Scientist: The target is chloroplastic protein-ribulosamine 3-kinase from Mesangiospermae: MLLLSSLKQTGVLDLRCLKGRLLVLRLCMKPKPSVSPSHTKQVGALPTGGSYIIMEFIDFGSRGSQAELGRKLAEMHKAGKSSKGFGFEVDNTIGSTPQINTWSSDWIEFYGEKRLGYQLKLLRDQYGDTAIYQKGYTLIQNMASLFENVVIEPCLLHGDLWSGNIAYDKNSEPVILDPACYYGHNEAEFGMSWCAGFGESFYNAYFKVMPKEEGFEKRRDLYLLYHYLNHYNLFGSGYRSSAMSIIDGYLRMLKA

The starting minibinder is: GKPKKNVPIPPIPVKVIIKGRPVNLLIFIVLELDMDNDLTDEELYQRGVRIAYELADEYVRQRN

Backbone model:
């Protein structure tokens, strides 16, 4: 309750006092501008073909422990419960993309409709990409078996956890910035892992607190997919092949 | 038409100076390559680093 009120109204959330036992992990939740000008500064085409994005980010200087980040993130996930299921009290944004947070009691339905499906609709509408829309929707309709034998409880997620949103304060305590918060499957937190810099010590510490579930590796690409689709929506077709490769791989695996 | 693929490079951090102040950049690159490209991941990354530094130099030039 107190956590939700803080997350709605400020760009900074101090978790030290929530529930009396929560360890220090500062979740910084800033009100986002209508566009994301604070990070993305330039987008363009390469002369040799391809594309680029330049973002500016804040580096607080001192490095901290990846093990400490992993442990504290897991403690945030473990303590951040929801009695309303998956979603959030308000819709928010990921980058400049709307993120729909209408409550649902079913993670597979929520992730399929509010995360993957929403991005696929935007790609159809913005780029006319009916092929990725149709294949992505087929994946959504067939992905339930990826979650067999897993207990999925809502966890408070940062929602946009990559190296530009991770820092350490002057006491070397981890700080996570610019969240796209919602209550979801904890594994979805790793959807930006390809640019988060998480090493073995991070994951070892994380999984000591939040044990790794069977099929984690199988679901990894499913959770990357949301972020590749969002990058395609925001930054163009340079991310299409990565998203489509994930979709095609799952369609092949699931139809067999 | 020659078949092509888009290959995203792991983001490259670059520290620059703009108007006398340090600025941290994170540069995301997608390379357009022939489908039969056989560069290793390390060769692709090093190509990305070279491009990222060129982009950073131009980024700074436009803002100084």
């Amino acid at each position: 309750m107190l956590l939700l009120s803080s997350l709605k109204q400020t760009g900074v959330l101090d978790l030290r006092c929530l529930k009396g036992r929560l360890l220090v992990l500062r979740l910084c939740m800033k009100p986002k501008p209508s566009v994301s000008p604070s990070h993305t500064k330039q987008v363009g085409a390469l002369p040799t073909g391809g594309s680029y994005i330049i973002m500016e980010f804040i580096d607080f200087g001192s490095r901290g422990s990846q093990a400490e980040l992993g442990r504290k993130l897991a403690e945030m996930h473990k303590a951040g419960k929801s009695s309303k299921g998956f979603g959030f009290e308000v819709d928010n944004t990921i980058g400049s993309t709307p993120q729909i947070n209408t409550w649902s009691s079913d993670w597979i339905e929520f992730y399929g409709e509010k995360r993957l499906g929403y991005q696929l609709k935007l790609l159809r509408d913005q780029y006319g990409d009916t092929a990725i829309y149709q294949k992505g929707y087929t994946l959504i309709q067939n992905m339930a078996s990826l979650f067999e034998n897993v207990v999925i409880e809502p966890c408070l997620l940062h929602g946009d956890l990559w190296s530009g949103n991770i820092a350490y304060d002057k006491n070397s305590e981890p700080v996570i910035l610019d969240p796209a918060c919602y209550y979801g499957h904890n594994e979805a937190e790793f959807g930006m892992s390809w640019c988060a810099g998480f090493g073995e010590s991070f994951y070892n510490a994380y999984f000591k607190v939040m044990p790794k579930e069977e099929g984690f590796e199988k679901r990894r690409d499913l959770y990357l997919l949301y972020h590749y689709l969002n990058h395609y929506n925001l930054f163009g077709s340079g991310y299409r092949s990565s998203a489509m490769s994930i979709i095609d791989g799952y369609l092949r695996m699931l139809k067999a | 038409g020659k078949p092509k693929k888009n290959v995203p490079i792991p983001p490259i951090p670059v520290k620059v100076i703009i108007k006398g102040r340090p600025v941290n950049l994170l540069i995301f690159i997608v390379l357009e390559l022939d489908m039969d490209n056989d560069l290793t991941d390390e060769e692709l990354y090093q190509r990305g680093v070279r491009i990222a530094y060129e982009l950073a130099d131009e980024y700074v030039r436009q803002r100084n």

Colleague: However plausible they seem, the structures and binding effects here are all computed, not measured.

Scientist: Binder Asn24, in the third strand, lies against target Phe57, and their backbones hydrogen-bond. Would the binder bind better or worse after N24E?

Colleague: Worse, by the prediction, so the starting design stays. No reliable binding pose emerges. Glutamate may bring an unwelcome negative charge near target Asp59.

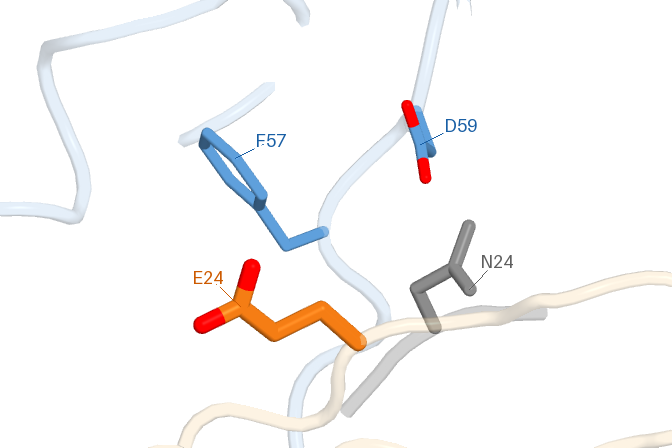
N24E beside target Phe57 and Asp59, with the old side chain gray, the new one orange and target residues blue. These views use one predicted model apiece and draw its polar contacts as dashes; the text follows the consensus of the predictions, so the two can differ.

Scientist: In the same strand, binder Leu26 pairs with the backbone of target Met55 and rests on Phe57 and Trp162. Does binding get worse or better with L26V?

Colleague: Most likely worse, and the model cannot place the binder confidently. Valine suits strands, but is probably too short to reach those aromatic rings.

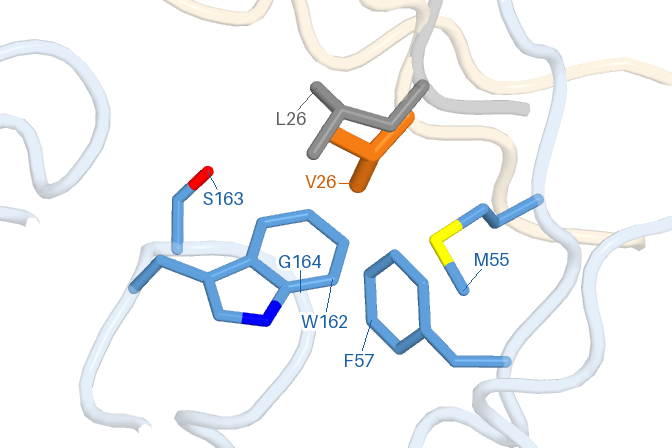
L26V with target Met55, Phe57, Trp162, Ser163 and Gly164.

Scientist: Does L26F, replacing that same leucine against target Phe57 and Trp162, improve binding, or is it a liability?

Colleague: It greatly improves predicted binding, giving the best design so far. Phe26 keeps the leucine's contacts and also reaches target Ser163 and Gly164. The larger, flat ring probably fills this aromatic site more completely. Elsewhere, binder Pro8 now meets target Tyr239, Pro11 meets Trp162, and Lys15 forms a salt bridge with Asp59.

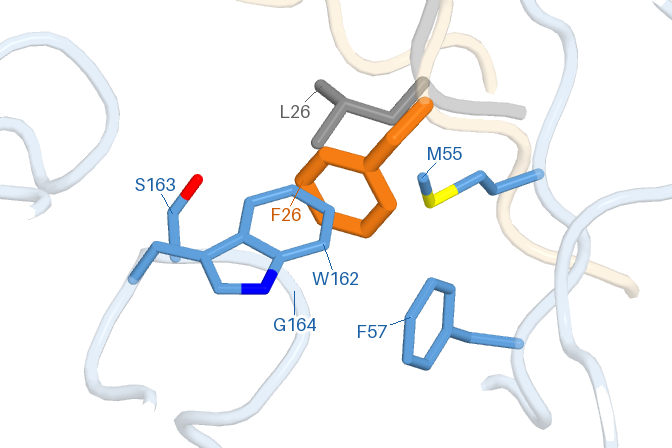
L26F with target Met55, Phe57, Trp162, Ser163 and Gly164.

Scientist: Building on L26F, consider Ile51 in the binder's helix, which touches target Leu46. Would binding be better or worse after I51F?

Colleague: Much worse, the prediction says. Phenylalanine still touches Leu46, so the contacts don't explain the drop.

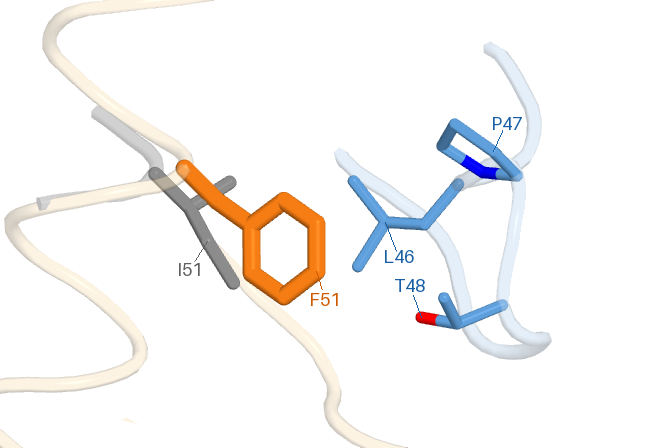
I51F with target Leu46, Pro47 and Thr48.

Scientist: Lys15, in the binder's second strand, makes that salt bridge to target Asp59. Which way does binding go with K15R?

Colleague: Most likely far worse. Arginine makes no lasting target contact here. Binder Pro11 also loses target Trp162, Asn24 loses Asp59, and Phe28 loses Trp194. Since the positive charge is preserved, the trouble may be how the side chain sits in this variant.

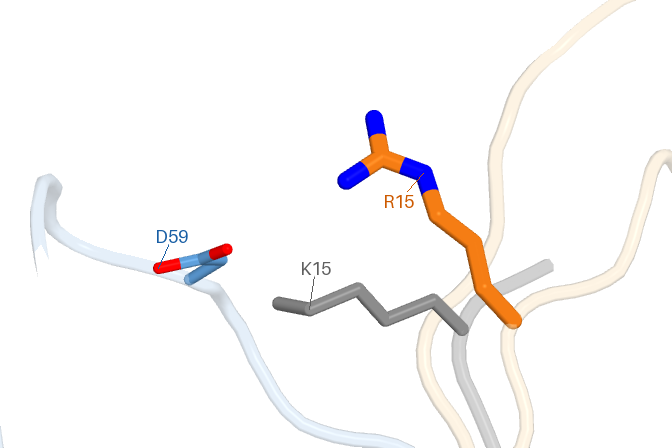
K15R with target Asp59.

Scientist: Binder Ile29, in the third strand, only brushes target Leu46, Ser51 and Tyr52. Is I29T an improvement or a liability?

Colleague: A predicted liability. Threonine grazes Ser51 and Tyr52 but misses Leu46. Binder Leu55 picks up Leu46, while Asn24 loses target Asp59. A smaller, polar side chain may suit this greasy patch less well.

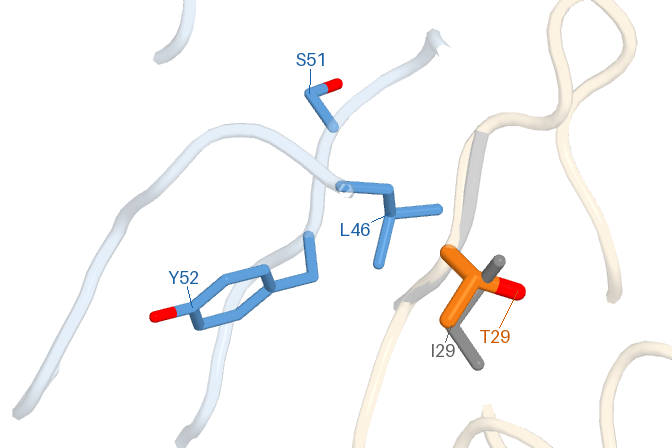
I29T with target Leu46, Ser51 and Tyr52.

Scientist: Binder Asn6, in the first strand, touches target Gly238 and has a backbone hydrogen bond to Ser241. Glu32, in the third, touches Gly49, and Ile51 touches Leu46. Better or worse after N6D+E32T+I51F?

Colleague: Far worse, as modelled. All three positions keep their contacts, and Thr32 adds a hydrogen bond to the backbone of target Gly50. However, binder Pro11 loses target Trp162, and Asn24 loses Asp59. No single mutation can be blamed.

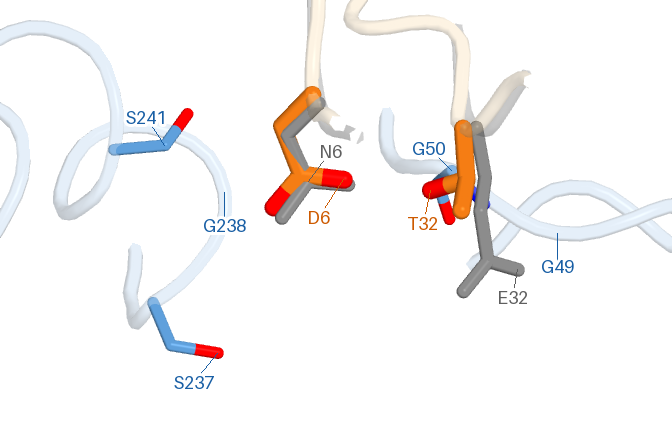
N6D and E32T with target Gly49, Gly50, Ser237, Gly238 and Ser241.

Scientist: Does binding get worse or better with I29T+E32T+I51F, where the old residues all lie along target Leu46 to Tyr52?

Colleague: Most likely much worse. Thr29 makes only glancing contact, Thr32 again bonds to target Gly50, and Phe51 reaches Thr48 as well as Leu46. Those added contacts don't explain the result, though I29T and I51F were each unfavorable alone.

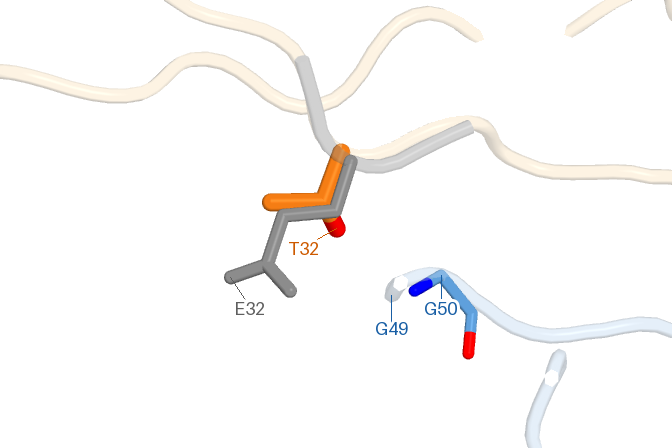
E32T with target Gly49 and Gly50.

Scientist: Does E32Q alone, at the binder's contact with target Gly49, help or hurt?

Colleague: It is expected to hurt badly, although glutamine still touches Gly49. The two side chains are nearly the same shape, so the negative charge may matter, but no salt bridge shows why.

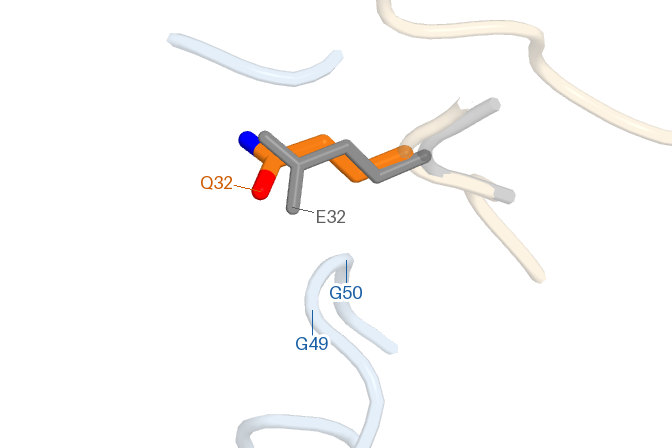
E32Q with target Gly49 and Gly50.

Scientist: Back to binder Lys15 and its bridge to target Asp59. Would K15Y bind better or worse?

Colleague: Far worse, in the prediction. Tyrosine finds no stable partner, and binder Asn24 loses Asp59 too, though Leu55 gains target Leu46. An uncharged ring cannot make the salt bridge, which probably contributes.

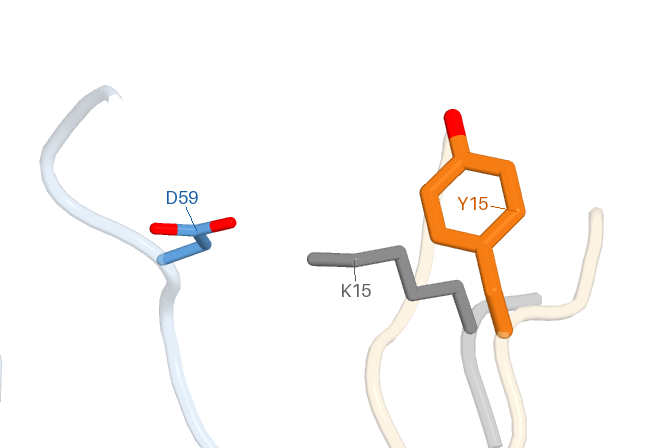
K15Y with target Asp59.

Scientist: In the binder's third strand, Leu25 lies on target Ile54 and Glu56, Ile27 lies on Ile54, and Leu31 just grazes Leu46. What happens with L25Q+I27E+L31F?

Colleague: Binding most likely gets much worse, with no dependable pose. Putting polar and charged groups over Ile54 could spoil a hydrophobic seam, though the mutations aren't tested separately.

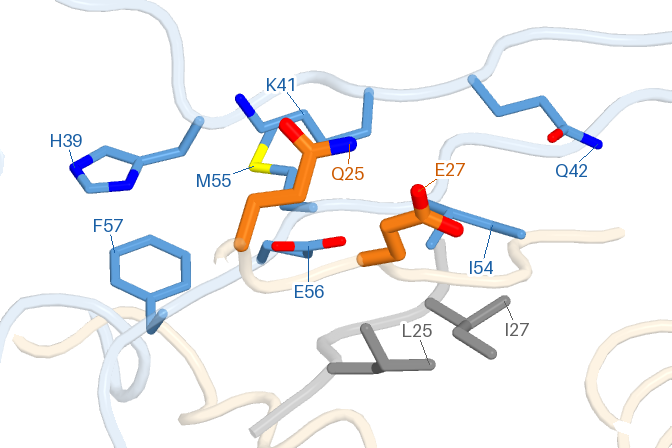
I27E and L25Q, overlaid on the earlier design's pose, near target Lys41, Gln42, Ile54 and Glu56.

Scientist: Binder Val23 touches target Glu56, and Glu32 touches Gly49. Tyr59, on the binder's helix, covers target Lys41, Gln42, Ile54 and Glu56, hydrogen-bonding to the last. Is V23S+E32K+Y59V a gain or a liability?

Colleague: A large predicted liability, leaving the binder's placement uncertain. Valine lacks tyrosine's reach and hydroxyl, serine offers less hydrophobic surface, and lysine reverses the charge at binder position 32. Any of these could contribute.

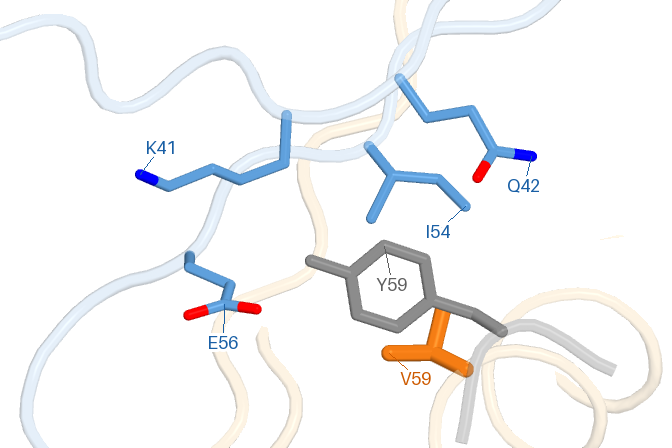
Y59V, overlaid on the earlier design's pose, with target Lys41, Gln42, Ile54 and Glu56.

Scientist: Binder Pro8 rests on target Tyr239, and Ile18 skims Glu56. Phe28 pairs with the backbone of target Ile53 and nestles against Ile53, Met55, Trp162 and Trp194. Better or worse after P8N+I18L+F28M?

Colleague: Much worse, by the model. Asn8 keeps Tyr239 and adds a hydrogen bond to target Ser242, Leu18 still skims Glu56, and Met28 loses only Trp194. Giving up the aromatic ring or proline's rigidity may be costly, but neither change is isolated.

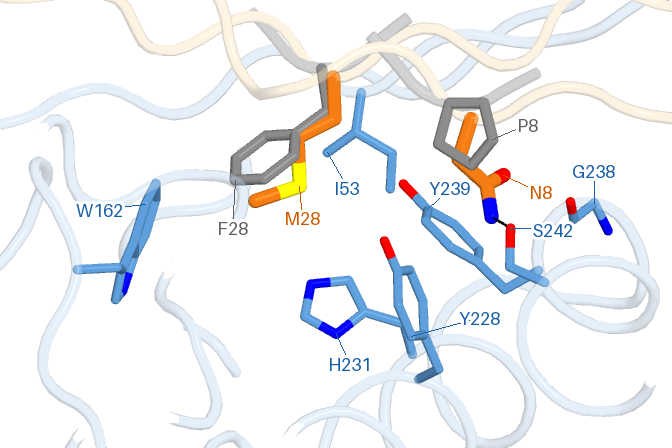
F28M and P8N near target Ile53, Trp162, Tyr239 and Ser242.

Scientist: Along from that same Phe28, binder Val30 pairs with the backbone of target Ser51 and touches Gly238 and Tyr239, while Leu33 has no regular partner. Does F28L+V30T+L33I make binding worse or better?

Colleague: Most likely far worse, and no trustworthy pose results. A smaller residue at 28 and a polar one at 30 could both weaken the strand's hydrophobic packing, though their shares are unknown.

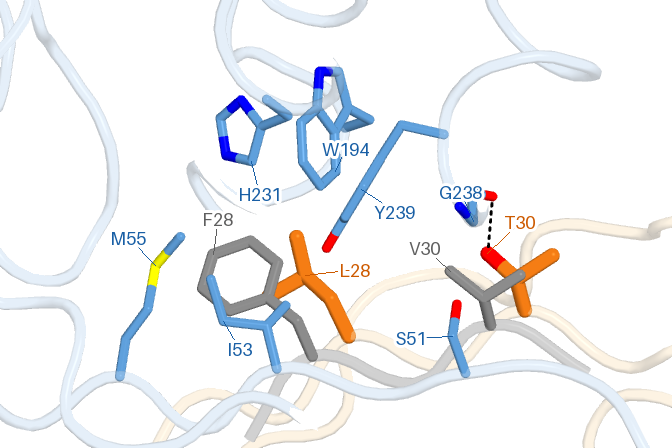
F28L and V30T near target Ser51, Ile53, Met55, Trp194, Gly238 and Tyr239.

Scientist: Binder Asn6 meets target Gly238 and Ser241, Lys15 bridges to Asp59, and Ile51 touches Leu46. Does N6D+K15R+I51F improve binding, or is it a liability?

Colleague: It improves predicted binding and, with Phe26 retained, becomes the best design so far. Asp6 and Phe51 keep the old contacts, Arg15 now makes the salt bridge, and binder Ile29 settles onto target Leu46. K15R and I51F were each very unfavorable alone, and N6D also appeared in a poor variant, so the effects seem to depend on one another. The contacts don't reveal how.

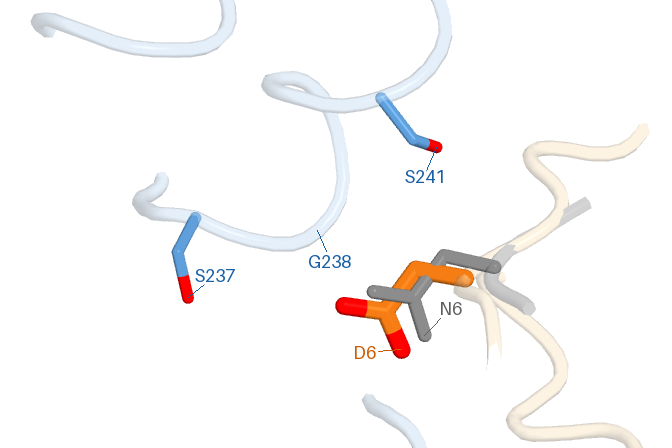
N6D with target Ser237, Gly238 and Ser241.

Scientist: In that design, binder Asp6 meets target Gly238 and Ser241, Ile29 touches Leu46, and Tyr59 still covers Lys41, Gln42, Ile54 and Glu56. Would D6A+I29L+Y59M bind better or worse?

Colleague: Far worse, according to the prediction, with no convincing pose. Methionine cannot reproduce tyrosine's ring or its hydrogen bond to Glu56. That is a plausible cause, but the other mutations may contribute.

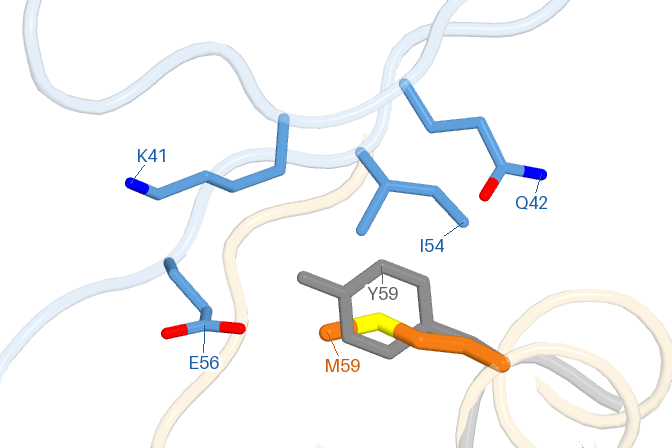
Y59M, overlaid on the earlier design's pose, with target Lys41, Gln42, Ile54 and Glu56.

Scientist: Which design is best overall?

Colleague: The one carrying N6D+K15R+L26F+I51F. It is predicted to bind far better than the start, with a confidently modelled interface. Its sequence is: GKPKKDVPIPPIPVRVIIKGRPVNLFIFIVLELDMDNDLTDEELYQRGVRFAYELADEYVRQRN

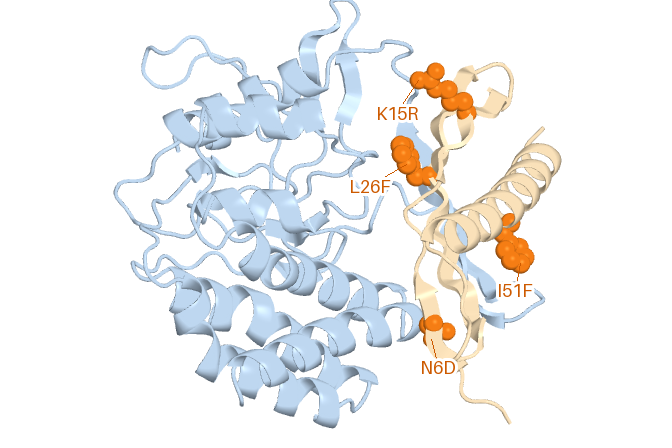
The whole final complex, with the target pale blue, the binder pale orange and side chains that differ from the start as orange spheres.

Scientist: What does this target want from a binder?

Colleague: The predictions favor a strand whose residues 24, 26, 28 and 30 pair with the backbones of target Phe57, Met55, Ile53 and Ser51. The clearest gain is phenylalanine at binder position 26, against target Phe57 and Trp162. Mostly from combined mutations, they also favor keeping binder Phe28 by the target's tryptophans, Val30 and Pro8 on Tyr239, hydrophobic residues at 25 and 27 over Ile54, and Tyr59 bonded to Glu56.

At the edges, they favor glutamate at binder position 32, isoleucine at 29, and a positive residue at 15 that actually reaches target Asp59. Arg15 and Phe51 are favored only together, alongside Asp6. They disfavor glutamate at binder position 24, a short side chain at 26, and polar replacements along the strand's hydrophobic contacts. An extra hydrogen bond is no assurance of better predicted binding.